# Substitutions in a minibinder against a pentatricopeptide repeat protein

The target was a pentatricopeptide repeat-containing protein from lamiids.

Target sequence: MSTKLVQMYADCNNIEIARRLFDKLSEPNVFGWTAIILFYSRNGTFNECIFTYKEIKFKDVSGVSPNSLTFSSVLSACSHSGLVNEGLKIFDRMSTDFGFKPQTGHFTCLVDLLARAGQLDDAVDFIRKMHHGPDKHSWGSILAASLEQQSIRIGVQASEHLVNLELENAGHYVTLSNLYAKAGRPDDAVRVRRLMESRGLVKQFGYSSVSSGS

Starting binder sequence: MSRVEKIRERVLSEADRVMEFLKNSGGDNEELIQVAEKLKEAVKNQDFDEDELRFLFRAIRSVKQEGINQ

Structure prediction before any mutation:
Amino acid sequence: MSTKLVQMYADCNNIEIARRLFDKLSEPNVFGWTAIILFYSRNGTFNECIFTYKEIKFKDVSGVSPNSLTFSSVLSACSHSGLVNEGLKIFDRMSTDFGFKPQTGHFTCLVDLLARAGQLDDAVDFIRKMHHGPDKHSWGSILAASLEQQSIRIGVQASEHLVNLELENAGHYVTLSNLYAKAGRPDDAVRVRRLMESRGLVKQFGYSSVSSGS
Amino acid sequence: MSRVEKIRERVLSEADRVMEFLKNSGGDNEELIQVAEKLKEAVKNQDFDEDELRFLFRAIRSVKQEGINQ
């Protein structure tokens, strides 16, 4: 019996136990349901995460609303499953059905969802419509997806934002420089490497700085 | 003490440990602490079999892991 088949049987058993727990948590217990949804999301059982979320709406549980962690867990499951339309619907219904104002983490989940689905330009547009400050997690998700999908243009855009958001992260400068080179922009690649040096992110042999003051 | 009661005590103890961890790790873990606390209350106030308690133990540990990842 392959390891994959043994793992599938364990996952099915966990789902049946979770259904019994869902029924046994007899009072409207949003925290218990959130813990089950979080468990599904973290264990890679994304379809059951989404199904459990939807069951809350189908049970007569008066006065119970999903909370911030419930939404972030199910949106993350949509992201990992590539269920773009479902994730967008859940995000929209946070406010229209539940009067819940989406928070930064929920926006980040949406950006990740769009980026994973290959909708990189839509993910960039979504960030620009967010009225909160710069978000390194969202640009990080777009960068990671752009590298996997070999979208050099979007990768450059995301790296430029990350350099400006985390000025002391040498990794961002190296990544941006490499992307400029891949884009046929070697002068920009050199410029970024020199910028990294001028900010002291590359220790030069035989030279030290005394800029440790306040 | 029965096997079920031993597992029950392990779940309750783990919930307490997870809540203490979340309180001491800094950051904004109030929702996660509430989740662990309410799971603990459910375990105290309702009957669960062995398999259900083992699932809840894993659920409580997922709450801890979520706090680590934040």

All structures and binding outcomes here were predicted by modelling the interface, not measured.

## Helix 3 and the target's basic residues

Round 1 applied E52D+E66L to the starting binder. Its Glu52 had formed salt bridges with target Arg20 and Lys24, while its Glu66 paired with target Arg42 and touched Leu38 and Leu69. Predicted binding was weaker, so the starting design remained the current lead. The variant could not be placed reliably, but a shorter acid and an uncharged leucine may have weakened the charge pairing.

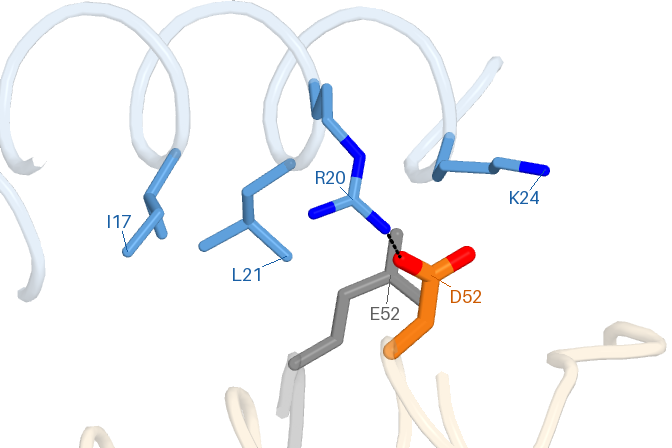
E52D near target Arg20, Leu21 and Lys24, with the old side chain gray, the new one orange and target residues blue. Throughout, dashed lines are the polar contacts of just the one model drawn; only those that persist from model to model count as bonds in the text.

## Helix 2 and the loop

Round 2 tried Q34E+F48E+N69E. Binder Gln34 had rested on target Phe31, binder Phe48 lay against target Leu21 and Lys24, and binder Asn69 grazed target Arg42. The result was a predicted loss, with no dependable pose. Putting a charge where a ring had covered a leucine was one plausible cost.

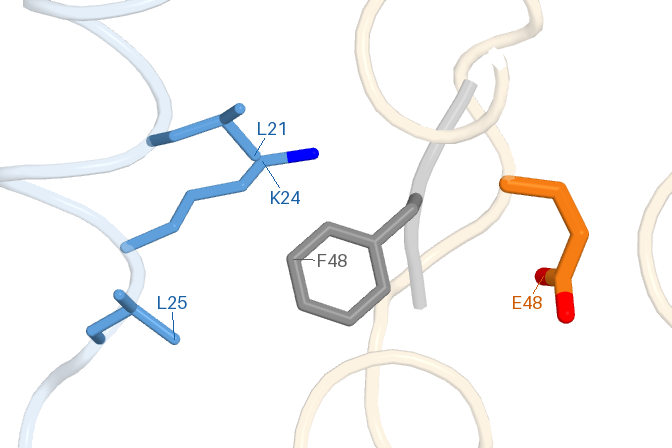
F48E overlaid on the earlier design's pose, beside target Leu21, Lys24 and Leu25.

In round 3, Q34Y+L39K replaced residues that touched target Phe31 and Ala35, respectively. The pair was predicted to bind worse. Its placement was uncertain, though lysine may have been poorly suited to the nonpolar surface around target Ala35.

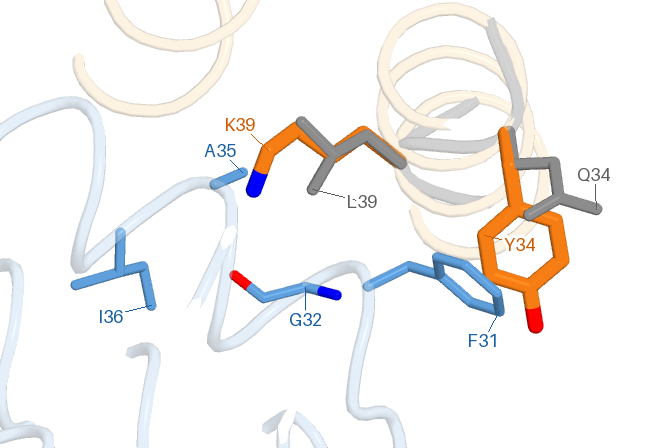
Q34Y+L39K overlaid on the earlier design's pose, near target Phe31, Ala35 and Ile36.

Round 4 combined E31G+F48N. Binder Glu31 had hydrogen-bonded to the backbone of target Ser68, and binder Phe48 covered target Leu21 and Lys24. The change was expected to reduce affinity, and no trustworthy pose emerged. Glycine can destabilize a helix and asparagine offers little nonpolar surface, so either could have contributed.

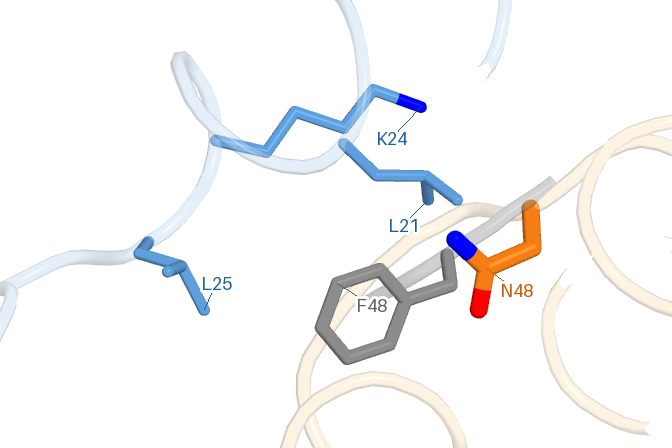
F48N beside target Leu21, Lys24 and Leu25.

## Contacts across both helices

Round 5 introduced K38R+Q46M+E52D. Binder Lys38 had touched target Phe31, binder Gln46 hydrogen-bonded to the backbone of target Lys24, and binder Glu52 bridged target Arg20 and Lys24. Predicted binding weakened, without a reliable structure to explain why. E52D had now appeared in two losses, hinting that reach mattered, though it was never tested alone.

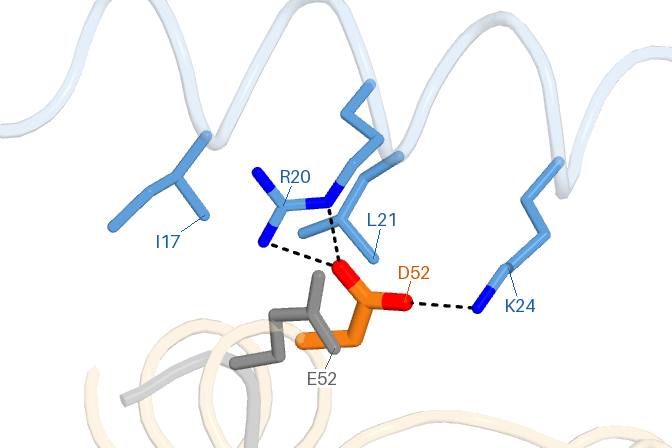
E52D among target Ile17, Arg20, Leu21 and Lys24.

Round 6 tested E31D+F55Y+E66R. Binder Phe55 had nestled among target Ile17, Ala18, Leu21, Ile36 and Phe39, while the two glutamates engaged target Ser68 and Arg42. This variant was also predicted to bind worse, and its pose was unresolved. Burying a hydroxyl or placing a positive charge opposite target Arg42 could have been responsible.

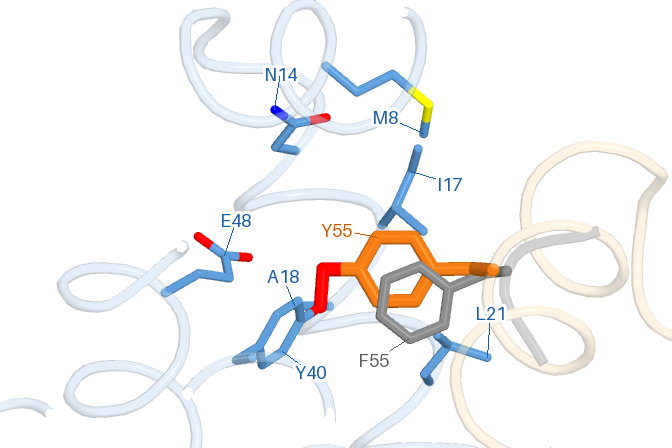
F55Y with target residues including Asn14, Ile17, Ala18 and Leu21.

Round 7 made E31D+V35T+K38F. Binder Glu31 had bonded to target Ser68, binder Val35 touched target Phe31 and Ala35, and binder Lys38 reached only target Phe31. Predicted binding was stronger, and this became the current lead. Binder Phe38 spread across target Leu25, Asn29, Phe31 and Gly32. Binder Asp31 met target Asn67 and hydrogen-bonded to the backbone of Ser68 and Leu69, while binder Thr35 retained target Ala35. The ring's broader packing was a likely contributor, although the substitutions were not separated.

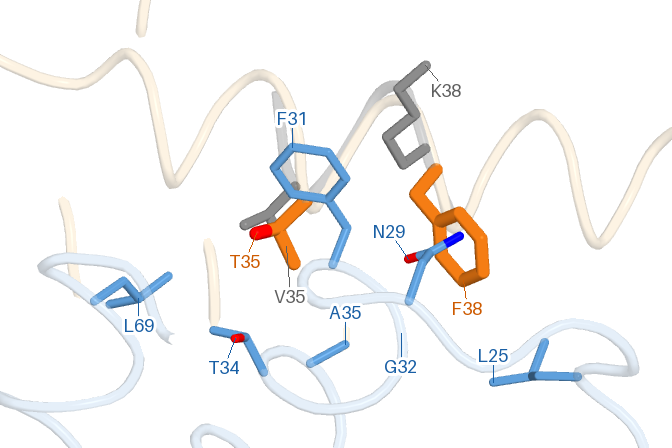
V35T+K38F near target Leu25, Asn29, Phe31, Gly32 and Ala35.

## Along helix 3

Round 8 examined S62T+N69H. In the current lead, binder Ser62 lay against target Arg42, which binder Asn69 only brushed. A predicted gain followed, and both substitutions were kept. Binder Thr62 touched target Leu38 as well as Arg42, perhaps through its added methyl group, while binder His69 found no lasting partner. Binder Val63 and Gln65 lost their respective packing against target Leu38 and Arg42.

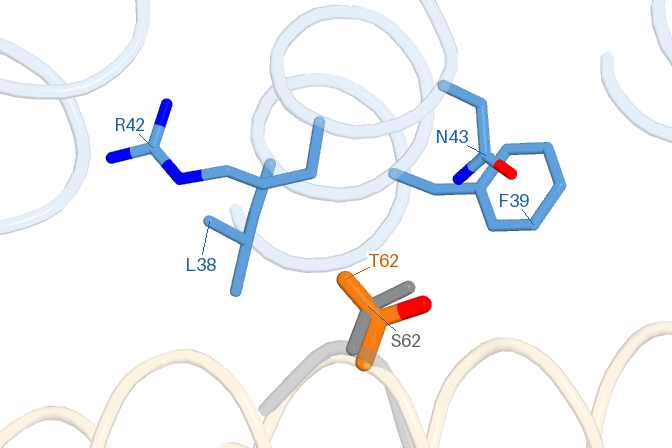
S62T beside target Leu38, Phe39, Arg42 and Asn43.

In round 9, E52I+E66V replaced one glutamate paired with target Arg20 and Lys24 and another paired with target Arg42. The combination was expected to reduce affinity and was set aside. Binder Ile52 still touched target Arg20, Leu21 and Lys24, and binder Val66 touched target Leu38 and Arg42. Their salt bridges were gone, suggesting that packing alone could not replace both charges.

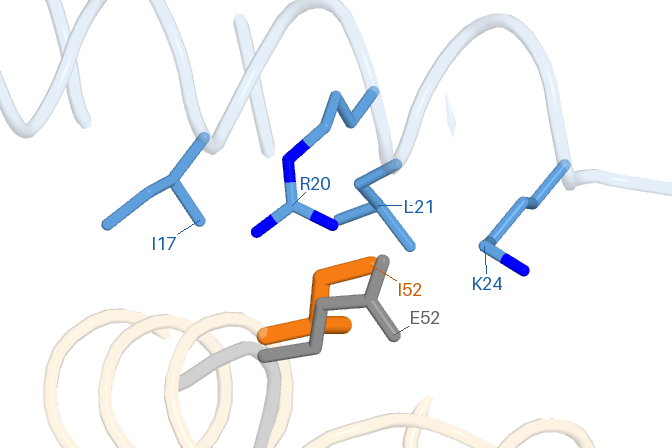
E52I among target Ile17, Arg20, Leu21 and Lys24.

Round 10 tried A59L+H69D. Binder Ala59 had scarcely reached target Phe39, and binder His69 had no stable contact. The variant was predicted to bind better and became the current lead. Binder Leu59 packed against target Phe39, binder Asp69 formed a salt bridge with target Arg42, and binder Gln65 regained contact with that arginine. Both fuller nonpolar packing and the new charge pair may have helped.

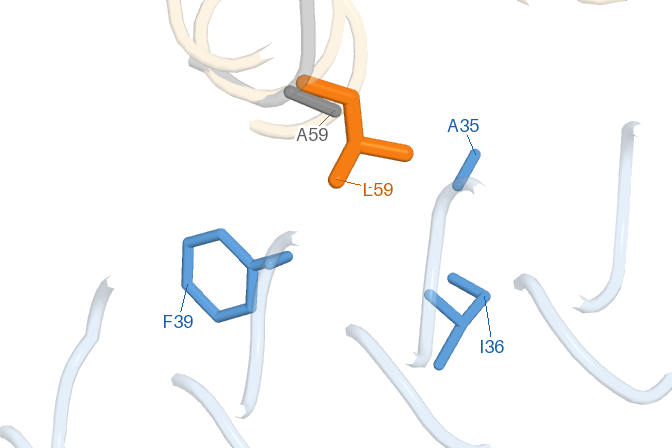
A59L near target Ala35, Ile36 and Phe39.

## The aromatic contacts and the loop

Round 11 tested F38L+D47E. Binder Phe38 had covered target Leu25, Asn29, Phe31 and Gly32, whereas binder Asp47 only skimmed target Lys24. Predicted binding was much weaker. Binder Leu38 retained only target Asn29 and Phe31, while the backbone of binder Glu47 hydrogen-bonded to target Lys24. Losing the ring's broad, flat surface seemed the likelier cause.

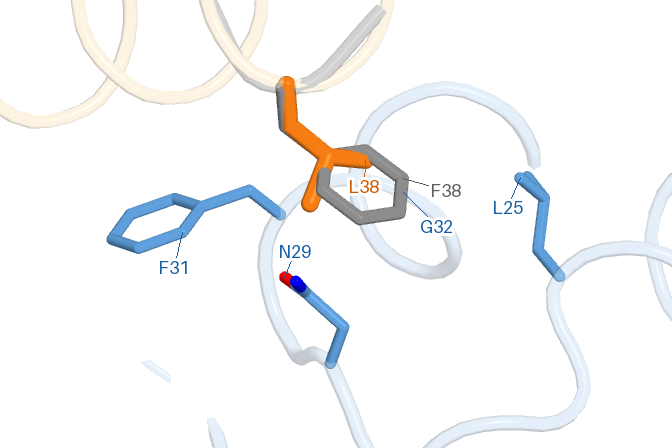
F38L beside target Leu25, Asn29, Phe31 and Gly32.

Round 12 combined D31Q+D47Y+F55T. The two aspartates had touched target Asn67 and, faintly, Lys24, while binder Phe55 contacted target Asn14, Ile17, Ala18, Leu21 and Phe39. The predicted loss was large. Binder Gln31 and Tyr47 kept similar contacts, but binder Thr55 lost target Asn14 and Ala18. Threonine probably left this largely nonpolar patch underfilled, despite new packing between binder Asp51 and target Ile17.

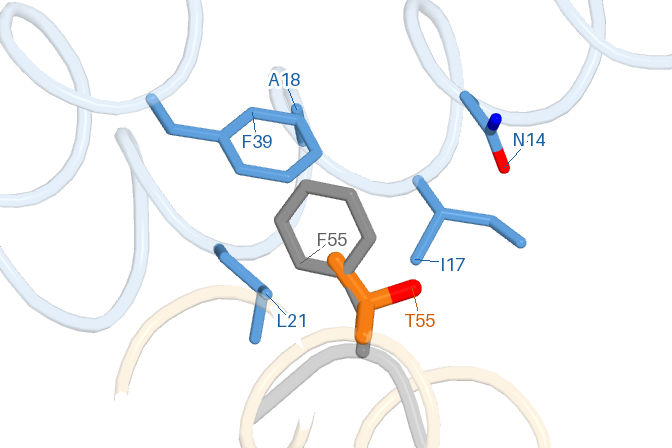
F55T among target Asn14, Ile17, Ala18, Leu21 and Phe39.

## Around target Leu38 and Asn67

Round 13 introduced T62V+V63A. Binder Thr62 had rested on target Leu38 and Arg42, with binder Val63 just reaching that leucine. Predicted binding was essentially unchanged, and the current lead stayed. Binder Val62 added target Phe39, binder Ala63 remained marginal, and binder Asp31 picked up target Leu69. Valine resembles threonine in shape, so the hydroxyl appeared dispensable.

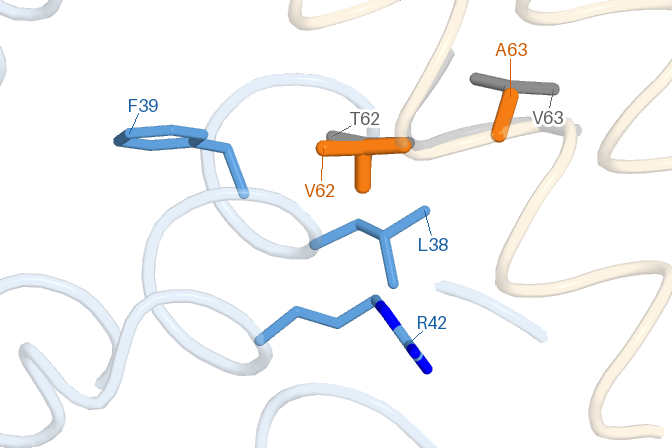
T62V+V63A near target Leu38, Phe39 and Arg42.

In round 14, D31K+D47L replaced the aspartates lying against target Asn67 and at the fringe of target Lys24. The pair was predicted to bind worse. Binder Lys31 still touched target Asn67, and binder Leu47 made a backbone hydrogen bond to target Lys24. These contacts did not explain the loss.

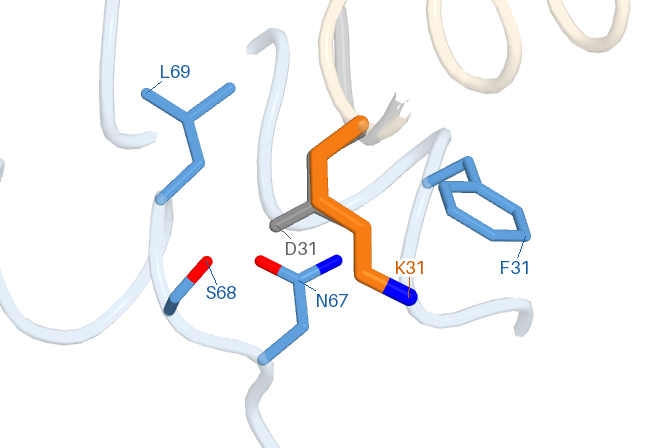
D31K near target Phe31, Asn67, Ser68 and Leu69.

Round 15 examined R58V+E66Y. Binder Arg58 had hydrogen-bonded to target Asn14 and touched Phe39, while binder Glu66 paired with target Arg42 and touched Leu38 and Leu69. Expected affinity stayed about level, and neither substitution was kept. Binder Val58 retained target Phe39, and binder Tyr66 lay across target Leu38, Arg42 and Leu69, while binder Gln65 lost its contact. Tyrosine's packing may have offset the missing polar interactions.

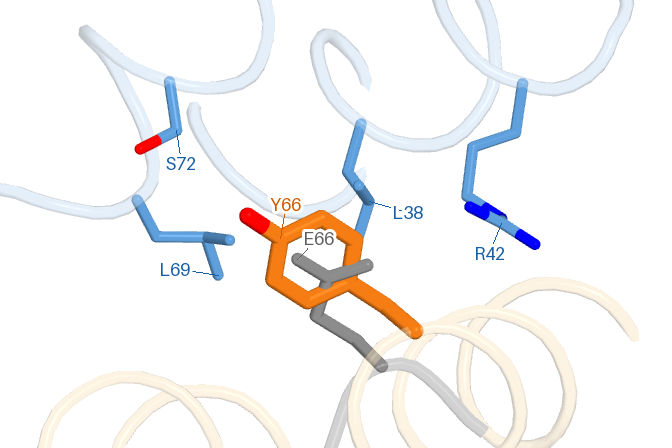
E66Y beside target Leu38, Arg42, Leu69 and Ser72.

## Helix 2 opposite target Phe31 and Leu69

Round 16 made T35I+F38R+V63L. Binder Thr35 had touched target Ala35, binder Phe38 covered the patch around target Phe31, and binder Val63 grazed target Leu38. Predicted binding was weaker. Binder Ile35 added target Phe31 and Thr34, but binder Arg38 kept only target Phe31, and binder Leu63 stayed peripheral. Elsewhere, binder Gln46 and Leu59 gained contacts with target Lys24 and Ile36, while binder Leu39 lost target Ala35. The added contacts may have partly cushioned the ring's removal.

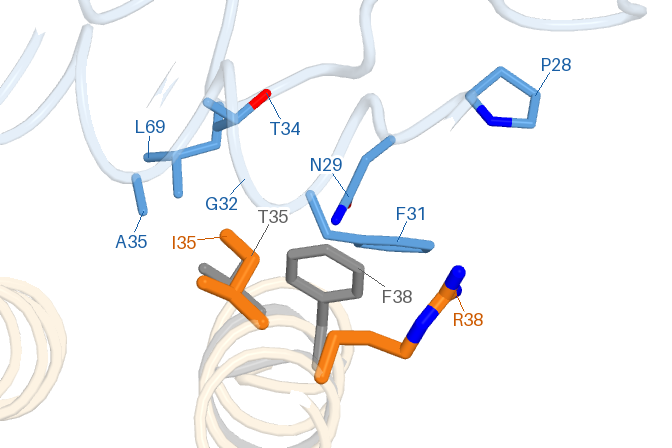
T35I+F38R near target Asn29, Phe31, Thr34 and Ala35.

Round 17 tried F38P+D47R, replacing the ring over target Phe31 and the aspartate that brushed target Lys24. This was expected to reduce affinity sharply. The binder adopted a different pose, in which neither new residue held a contact. Proline probably disturbed helix 2 as well as removing the aromatic surface.

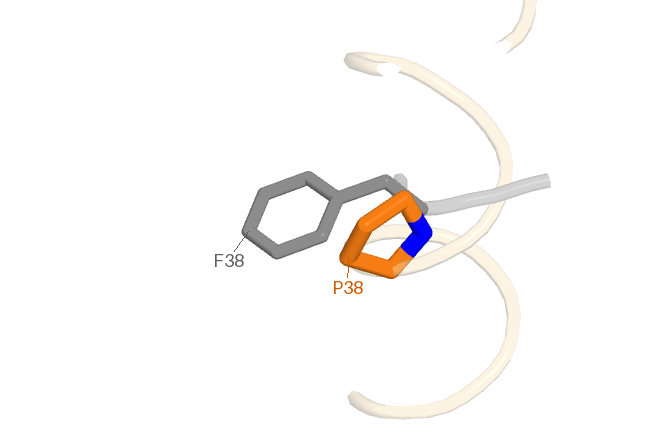
F38P with the old binder overlaid on the new pose and no target residue near enough to draw.

Round 18 tested L32F+Q65Y. Binder Leu32 had lain against target Leu69, and binder Gln65 against target Arg42. Predicted binding was far weaker. Binder Phe32 kept its partner, binder Tyr65 hardly reached the arginine, and binder Thr35 gained target Phe31. The bulkier rings may have fitted poorly, but the contacts did not account for so large a loss.

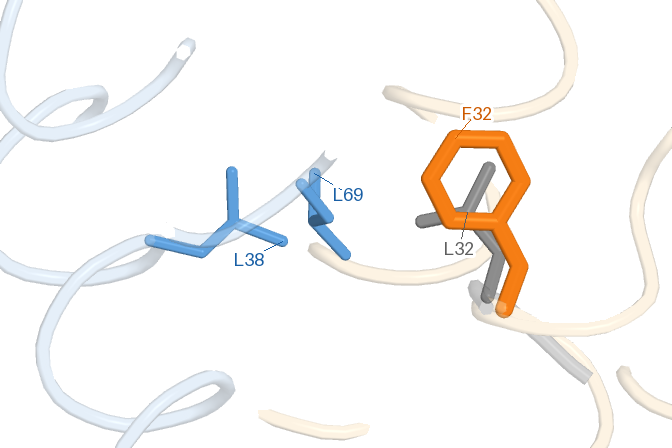
L32F beside target Leu38 and Leu69.

## The whole interface

The best design came from round 10 and carried E31D+V35T+K38F+A59L+S62T+N69D. It was predicted to bind far better than the start, with a confidently modelled interface.

Final binder sequence: MSRVEKIRERVLSEADRVMEFLKNSGGDNEDLIQTAEFLKEAVKNQDFDEDELRFLFRLIRTVKQEGIDQ

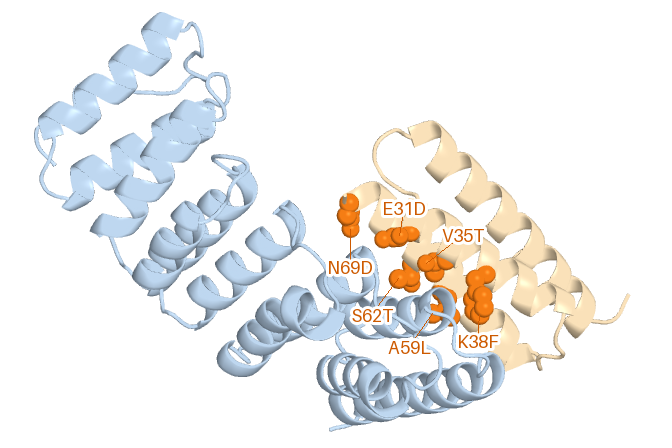
The final complex, with the target pale blue, the binder pale orange and side chains that differ from the start as orange spheres.

The predictions favored two phenylalanine anchors on the binder: Phe38 over target Leu25, Asn29, Phe31 and Gly32, and Phe55 among target Ile17, Ala18, Leu21 and Phe39. Nonpolar support came from binder Leu32, Leu39, Phe48 and Leu59, with a small branched residue, threonine or valine, at position 62. They also favored acids facing the target's basic residues: binder Glu52 opposite target Arg20 and Lys24, and binder Asp69 opposite target Arg42. Binder Asp31 suited the target loop at Asn67, while binder positions 58 and 66 tolerated valine and tyrosine together.

Because substitutions came in groups, individual effects remained inferences. With that caution, the predictions argued against replacing either anchor, shortening or neutralizing binder Glu52, making binder positions 39 or 48 polar, putting rings at both 32 and 65, or placing proline in helix 2.